User: The target is a probable nicotinate-nucleotide adenylyltransferase from Anaerolineae: MAGLIGVLGGTFDPPHIGHLVLADIGRWALDLEKVLWVVTAQPPHKPDTPISSIDDRITMVEMAIEDDPAFELSYADIDRPGPFYAIDTLRWLKERYDRADYAYLMGADSLMDLPKWHDPMGFLEICGVLGVMRRPGVEVDMLELELKLPGVTGKVTFFDAPLIGISGQGIRHRVRNREPFRYLLPQGIAEFIIEKGLYR

The starting nanobody, numbered sequentially, is: QVQLQESGGGLVQPGGSLRLSCAASGLTYEYYIMSWYRQAPGKERELVATTFERLGINQYADSVKGRFTISRDNAKNTVSLQMNSLKPEDTAVYYCNLFGYKRGEYSEYWGQGTQVTVSS

Co-folded model of the target and the binder:
């Protein structure tokens, strides 16, 4: 029987241990067949922080997942023209793969921002499950969220994990300030960052 | 039912070492993650170290990085925390934690804790 397929969308600038933990634990907690890693083709512009090239971000994700058959790089946002909202990613995947459903994986802070996403009701309709990893200090008011997005409670499955305080912004800050960052990254990625001069 | 038993706590002088151990019994999960937390008096419980065995990754709180080493003995379902260069601020009750995952469900388990006291 076809299972639920996980989707982890992100900028991955860089991909880090927090992404691996979310994908890995989410796969087990939600009984997912595999997790597709979707590199965002047009990430949000940030004036103080240049975004690494799509090719560099893809290379780093390939390094992060290369030895794990449960994880797969998806070109869903790359092999098509825009727009590149999460709903568009799920539409593209459903058109190309005759699968039952997708579980979109995210942290709890992203769930709180879901009402601000493009067409969040349409996204919820397409999505089979929202897999939400709880984060330290993040409390999601599901009553408030349900009022904004009717039906969201029926889509959300929370799961817990050991508390991990790793973010892409935190890693980029450490690189810029010459602070240690290797232990926050999958193998090979710290060396790639140094060689390419990223985040300086 | 999963039960966690910590051992190895005690009184030690600054700069000393201790090795904590946590044995898991009743383990039926296909995938599980073991961690050490600690709670000092009047403070919130904080993560000290986690081993993500399937990923081959260990993570540490910044305050203990380079001094503490988490390790797992798969044959005995035991996780250990080697604590070196101990400081008075490491004084706390240390708790073993386990998340077990099995086909779309999970559960969290805690040990009863072991006291570590570092005093000059």
């Amino acid at each position: 029987m076809a299972g639920l397929i996980g989707v982890l969308g992100g900028t991955f600038d860089p991909p880090h241990i927090g992404h691996l933990v979310l994908a890995d634990i989410g796969r087990w907690a939600l009984d997912l067949e595999k997790v597709l890693w979707v590199v965002t083709a047009q990430p949000p512009h940030k004036p103080d922080t240049p975004i690494s090239s799509i090719d560099d971000r893809i290379t780093m994700v390939e390094m992060a997942i290369e030895d794990d058959p449960a994880f797969e790089l998806s070109y869903a946002d790359i092999d098509r023209p825009g727009p590149f909202y999460a709903i568009d990613t799920l539409r593209w995947l459903k058109e190309r793969y005759d699968r039952a459903d997708y579980a979109y994986l995210m942290g709890a802070d992203s769930l709180m921002d879901l009402p601000k996403w493009h067409d969040p009701m349409g996204f919820l309709e397409i999505c089979g499950v929202l897999g939400v990893m709880r984060r330290p200090g993040v409390e999601v008011d599901m009553l408030e969220l349900e009022l904004k997005l009717p039906g969201v409670t029926g889509k959300v499955t929370f799961f817990d994990a050991p508390l991990i305080g790793i973010s892409g912004q935190g890693i980029r800050h450490r690189v810029r300030n010459r602070e240690p960052f290797r232990y926050l990254l999958p193998q090979g990625i710290a060396e790639f960052i140094i060689e390419k001069g990223l985040y300086r | 039912q999963v039960q966690l038993q910590e051992s190895g706590g005690g009184l030690v002088q600054p700069g000393g070492s201790l090795r904590l151990s946590c044995a898991a019994s009743g383990l039926t999960y296909e995938y599980y993650i073991m961690s050490w937390y600690r709670q000092a008096p009047g403070k919130e419980r904080e993560l000290v170290a986690t081993t993500f065995e399937r990923l081959g990754i260990n993570q540490y709180a910044d305050s203990v990085k380079g001094r503490f080493t988490i390790s797992r003995d798969n044959a005995k379902n035991t996780v250990s925390l080697q604590m070196n260069s101990l400081k008075p601020e490491d004084t706390a009750v240390y708790y073993c934690n386990l998340f077990g995952y099995k086909r779309g469900e999970y559960s969290e388990y805690w040990g009863q804790g072991t006291q570590v006291t570092v005093s000059s």

Reply: All structures and binding effects here are computed predictions, not experimental findings.

User: Would you expect I33V+Y101R+Y106I to help the binder engage? Its Ile33 touches target Ile25 and Pro162. In CDR3, Tyr101 lies against target Ile25, Trp28 and Ala29, and both tyrosines hydrogen-bond to target Asp160.

Reply: No, it should hinder engagement severely. No reliable complex emerges. Ile106 cannot form side-chain hydrogen bonds, and Arg101 brings charge to a nonpolar patch; either may contribute.

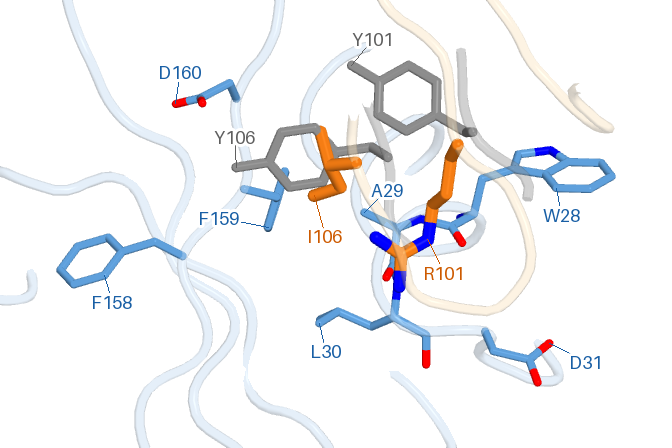
Y101R and Y106I overlaid on the starting pose near target Trp28 and Asp160, with old side chains gray, new ones orange and target residues blue. Each close-up shows one of several predicted models, with close polar atoms joined by dashes; the text follows the consensus of the predictions, so the two can differ.

User: Is R54K+Y101L+G104A an upgrade? Binder Arg54, in CDR2, forms salt bridges with target Asp24 and Asp68, Tyr101 meets the Ile25 patch, and Gly104 grazes target Trp28 through Asp31.

Reply: No, it's a large predicted downgrade, with no dependable pose. Lysine keeps the charge but may span the aspartates less well than arginine's forked tip.

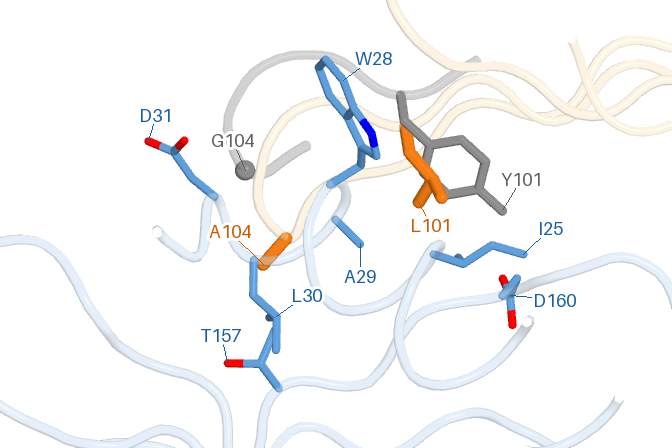
Y101L and G104A overlaid on the starting pose near target Ile25, Trp28 and Ala29.

User: What would F52W+L55F+G104Y do to binding strength? In CDR2, Phe52 touches target Val21 and Ile164, and Leu55 touches target Leu20, Val21 and Asp24. Gly104 skims the target.

Reply: Probably weaken it greatly, as the predicted docking becomes uncertain. Every replacement is bulkier, so crowding is plausible.

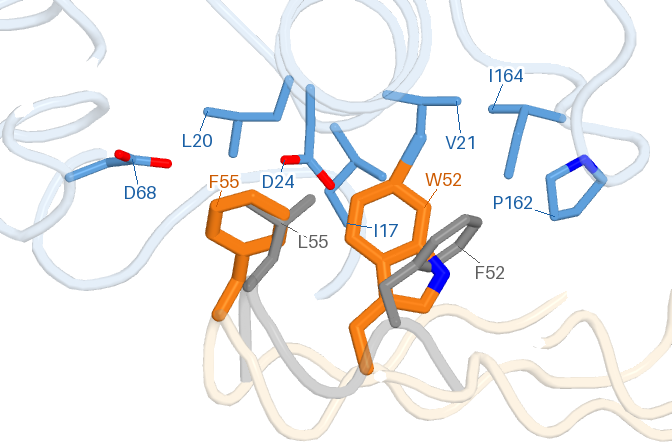
L55F and F52W beside target Leu20, Val21 and Ile164.

User: Would Y31W+F99Y+Y106F help? In CDR1, Tyr31 touches target Trp28 and hydrogen-bonds to Asp24. Binder Phe99 covers target Asp160 through Pro162, while Tyr106 hydrogen-bonds to target Arg134 and Asp160.

Reply: No, it should hurt badly. The modelled complex is unreliable. The rings stay, but removing hydroxyls at 31 and 106 and adding one at 99 may mismatch the polar partners.

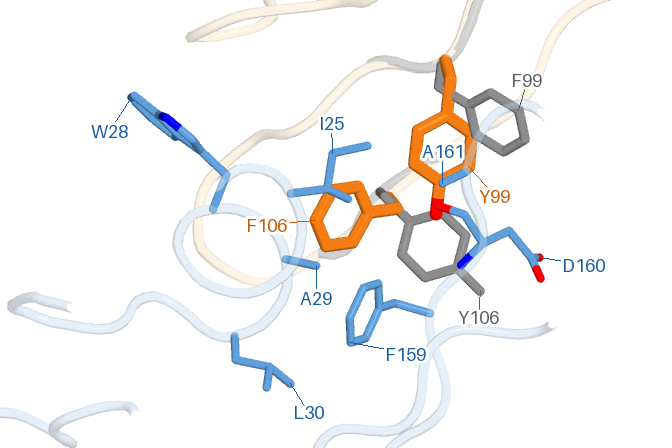
Y106F and F99Y overlaid on the starting pose near target Phe159, Asp160 and Ala161.

User: Is E30D+I33T+G104D an upgrade? Binder Glu30 rests against target Trp28, Ile33 meets target Ile25 and Pro162, and Gly104 brushes target Ala29.

Reply: No, it's a steep predicted downgrade, without a convincing pose. Threonine may be too polar for its neighbors, though these mutations cannot be judged separately.

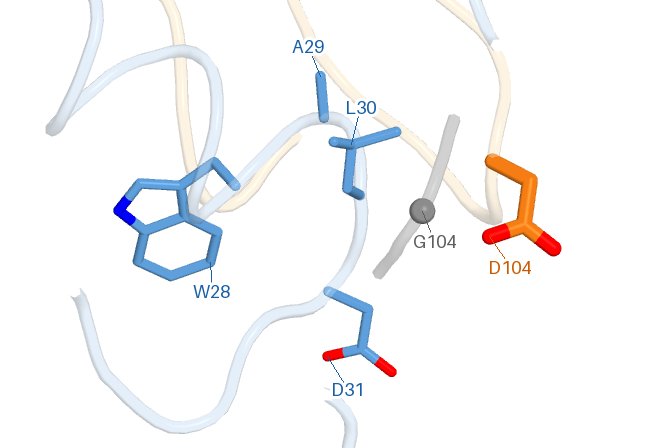
G104D overlaid on the starting pose near target Ala29 and Asp31.

User: How would Y31N+L55Q+F99R affect binding? Those binder residues cover target Trp28, Leu20 and Pro162, respectively.

Reply: Probably weaken it sharply. The prediction finds no clear binding mode, perhaps because polar groups replace so much nonpolar surface.

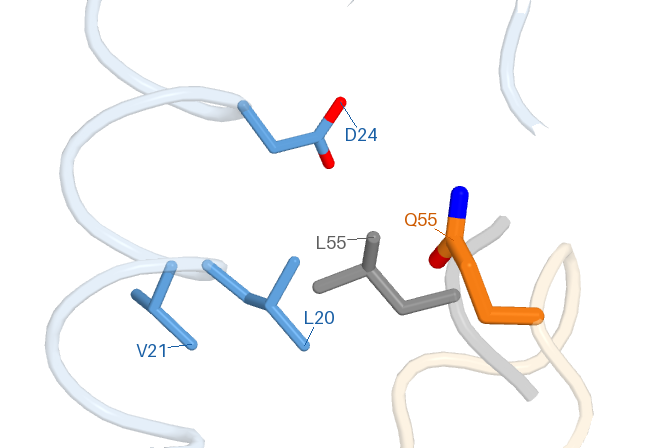
L55Q overlaid on the starting pose near target Leu20, Val21 and Asp24.

User: Would F99R+G104R+E105R help engagement? Binder Phe99 covers target Asp160 through Pro162, while Gly104 and Glu105 only graze target Ala29.

Reply: No, it should be a major hindrance. No trustworthy pose results. Despite nearby target aspartates, arginine may be costly to bury at 99.

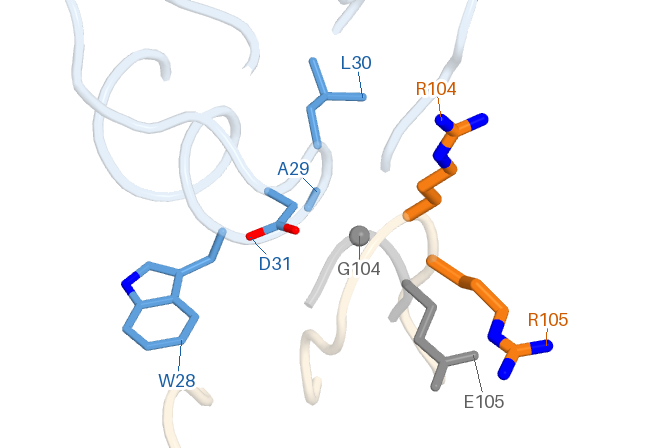
G104R and E105R overlaid on the starting pose near target Ala29 and Asp31.

User: Is E30H+Y31A+G104R an upgrade? All three binder positions lie near target Trp28, and Tyr31 also hydrogen-bonds to target Asp24.

Reply: No, it's predicted to be far worse, with placement unresolved. Alanine removes both ring and hydroxyl, a plausible cost.

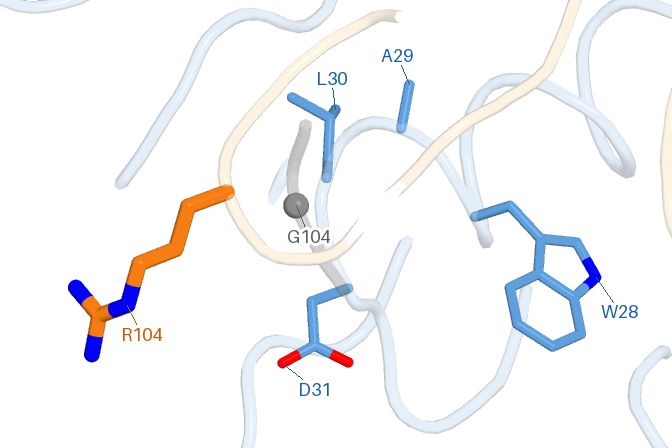
G104R overlaid on the starting pose near target Trp28 and Asp31.

User: What would Y101I+G104D+Y106Q do? Binder Tyr101 touches target Ile25, Trp28 and Ala29, Gly104 skims that stretch, and Tyr106 touches target Phe159. Both tyrosines hydrogen-bond to target Asp160.

Reply: Probably strengthen binding, making this the current lead. Ile101 keeps only target Ile25. Asp104 forms a backbone-to-backbone hydrogen bond with target Ala29, while Gln106 retains Phe159 and the Asp160 backbone bond. Binder Tyr31, Phe52 and Arg54 gain contacts, though Thr50 and Gln59 lose some.

The new bond may steady CDR3. G104D also appeared in a much poorer variant, so the accompanying mutations matter.

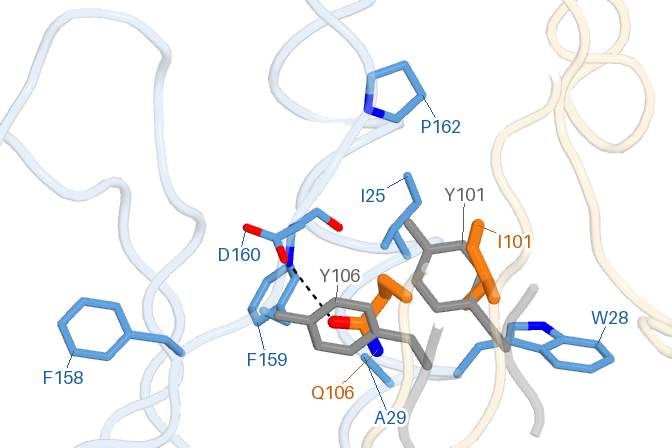
Y106Q and Y101I beside target Ile25, Phe159 and Asp160.

User: Would F52Q+I57P+D104N help this lead? Binder Phe52 touches target Ile17 and Val21, Ile57 touches Ile17, and Asp104 holds the target's Ala29 backbone.

Reply: No, it should hinder engagement greatly. The pose becomes doubtful. Glutamine may suit this hydrophobic patch poorly, and proline could distort CDR2.

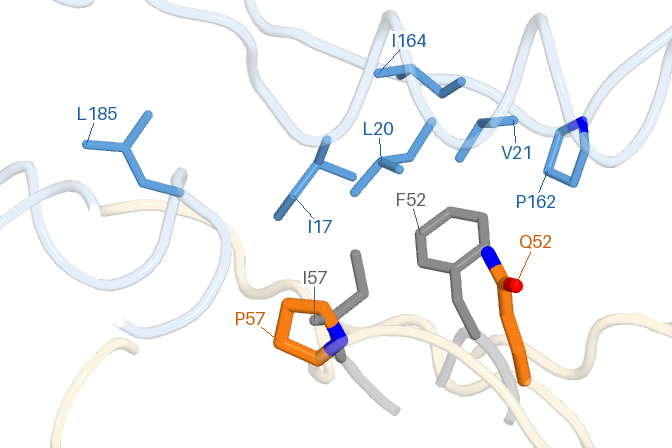
F52Q and I57P overlaid on the lead's pose near target Ile17 and Val21.

User: Is E53V+F99L+I101Y an upgrade? Binder Glu53 has no lasting target contact, Phe99 covers target Asp160 through Pro162, and Ile101 touches target Ile25.

Reply: Yes, it's a predicted upgrade and becomes the current lead. Val53 also lacks a steady partner, Leu99 keeps the same neighbors, and Tyr101 regains its hydrogen bond to the target's Asp160 backbone. Binder Leu47 gains target Pro162 and Ile164, and Thr50 bonds to the Pro162 backbone, while Phe52 leaves target Ile17 and Arg54 leaves Trp28.

The smaller leucine may let that target loop settle closer, but no mutation is isolated.

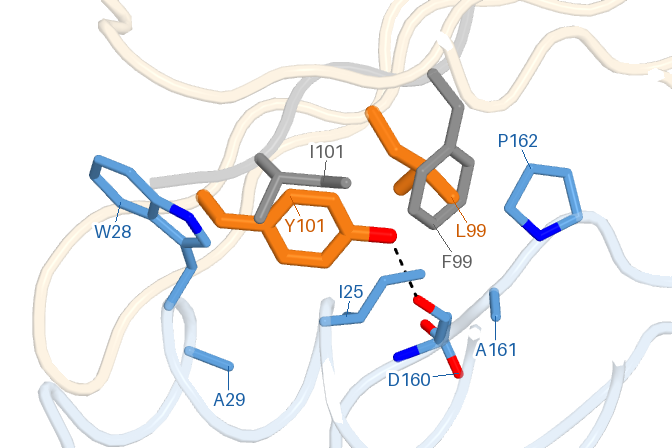
F99L and I101Y beside target Ile25, Asp160 and Pro162.

User: What would F52W+L55Y+R103Y do to binding? Binder Phe52 now touches target Val21, Pro162 and Leu163. Leu55 meets target Leu20, Val21, Asp24 and Phe71, and Arg103 pairs with target Asp31.

Reply: Probably weaken it greatly, with no credible complex predicted. Larger CDR2 rings may again crowd the interface, and tyrosine cannot replace the salt bridge.

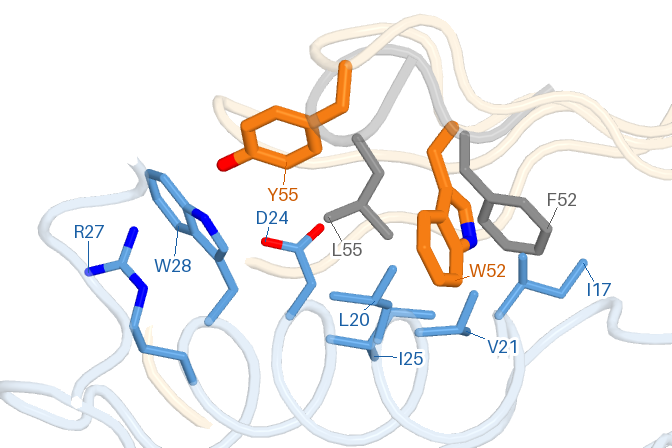
L55Y and F52W overlaid on the lead's pose near target Leu20, Val21 and Asp24.

User: Would V53E+L99F+Q106Y help? Binder Val53 has no steady partner, Leu99 covers target Asp160 through Pro162, and Gln106 touches target Phe159 and hydrogen-bonds to Asp160's side chain and backbone.

Reply: No, it should hinder engagement. Glu53 finds no lasting contact and Phe99 keeps the same neighbors. Tyr106 hydrogen-bonds to target Arg134 and Asp160 but loses the backbone bond, and binder Phe52 loses target Leu163. The smaller residues at 99 and 106 may fit better, although the contacts cannot explain any effect of 53.

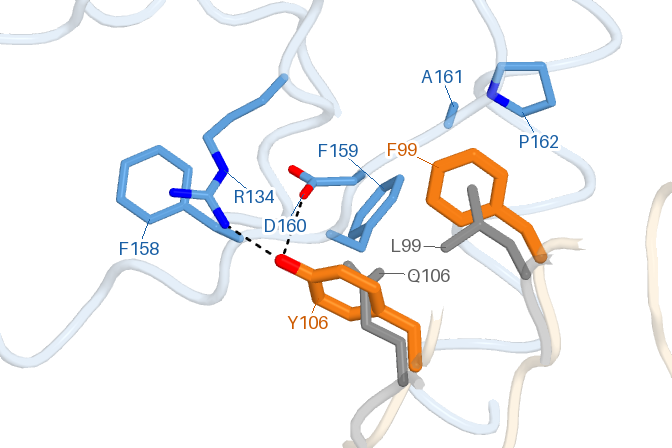
Q106Y and L99F beside target Arg134, Asp160 and Pro162.

User: Is S35M+L55V+E105D an upgrade? Binder Ser35 touches target Pro162, Leu55 meets target Leu20, Val21, Asp24 and Phe71, and Glu105 has no steady partner.

Reply: No, it's a large predicted downgrade. Met35 still touches target Pro162 and Asp105 stays unengaged, but Val55 keeps only target Asp24. Binder Leu47 loses target Pro162 through Ile164, while Phe52 gains target Ile164 and Tyr101 gains Ala29. Valine seems too short for its hydrophobic patch, and methionine may push the target loop away from Leu47.

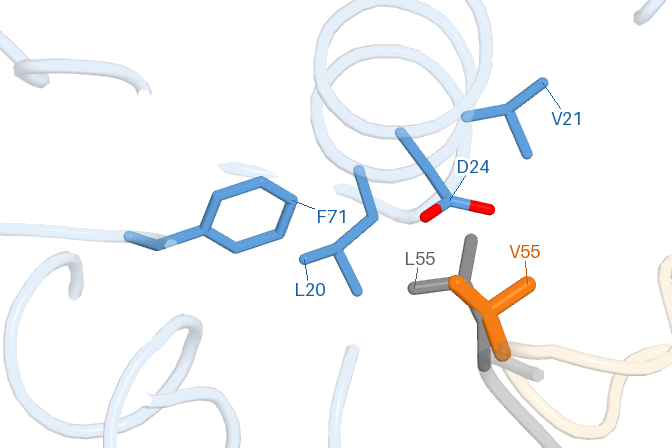
L55V beside target Leu20, Val21, Asp24 and Phe71.

User: How would I33V+K102R+R103G change binding? Binder Ile33 touches target Pro162, Lys102 brushes target Trp28 and Ala29, and Arg103 pairs with target Asp31.

Reply: Probably weaken it drastically. The predicted pose is unreliable. Glycine removes the salt bridge and may loosen CDR3, while valine could leave a gap.

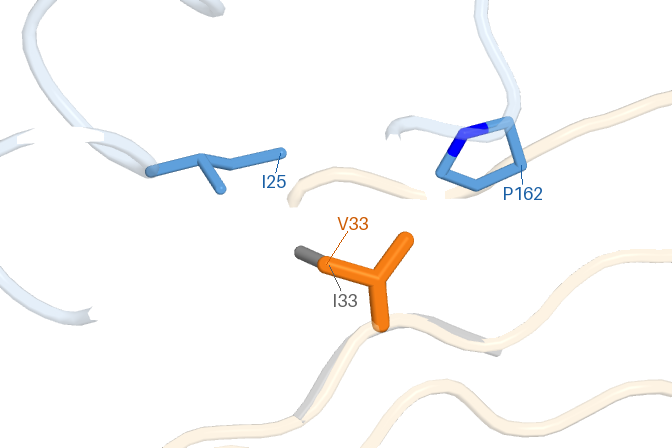
I33V overlaid on the lead's pose near target Ile25 and Pro162.

User: Would I33P+T50S+R54Y help? Binder Ile33 and Thr50 touch target Pro162, Thr50 also bonding to its backbone. Arg54 bridges target Asp24 and Asp68, close to the target's similarly charged Arg27.

Reply: No, it should hinder engagement severely, with no secure placement. Losing the salt bridges may outweigh any relief from Arg27, and proline could disturb the binder's backbone.

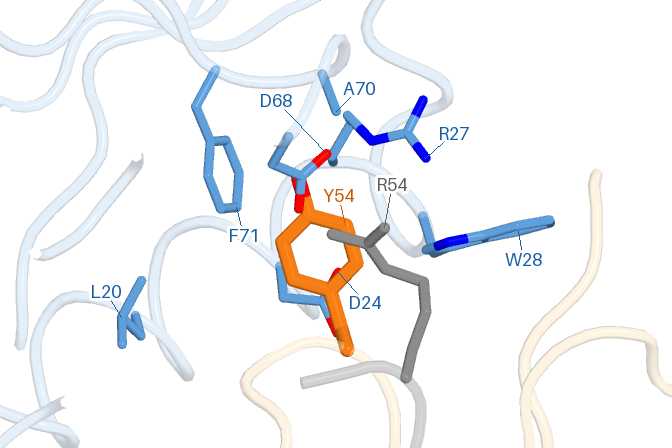
R54Y overlaid on the lead's pose near target Asp24, Arg27 and Asp68.

User: Which design is best overall, and what does this target want?

Reply: The best carries E53V+F99L+G104D+Y106Q, with Tyr101 restored. It is predicted to be far better than the start and has a confidently modelled interface: QVQLQESGGGLVQPGGSLRLSCAASGLTYEYYIMSWYRQAPGKERELVATTFVRLGINQYADSVKGRFTISRDNAKNTVSLQMNSLKPEDTAVYYCNLLGYKRDEQSEYWGQGTQVTVSS

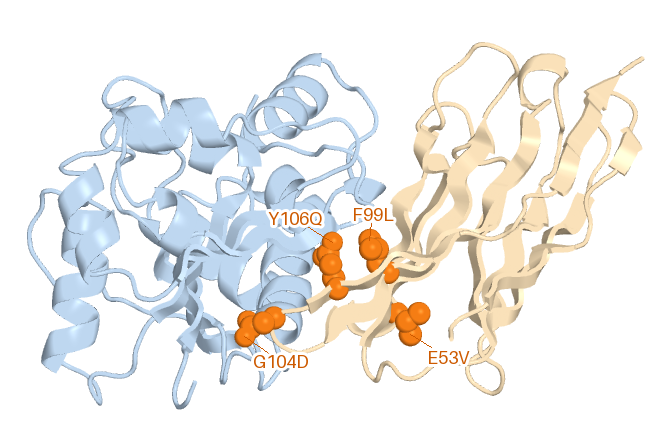
The final complex, with the target pale blue, the binder pale orange and side chains differing from the start as orange spheres.

The predictions favor closely fitted nonpolar side chains: binder Phe52 and Leu55 against the target helix around Val21, and Ile33, Leu47 and Leu99 around target Pro162, with small Ser35 and Thr50 alongside.

They also favor hydrogen bonds from binder Tyr31 to target Asp24, from Tyr101 and Gln106 to target Asp160, and from Asp104's backbone to target Ala29. Salt bridges join binder Arg54 to target Asp24 and Asp68, Arg103 to target Asp31, and framework Asp62 to target Arg174.

They disfavor enlarging 52 or 55, shortening 33 or 55, placing arginine at 99, removing the polar group at 106, and replacing the paired arginines. Every variant combines mutations, so these preferences for individual positions remain inferences.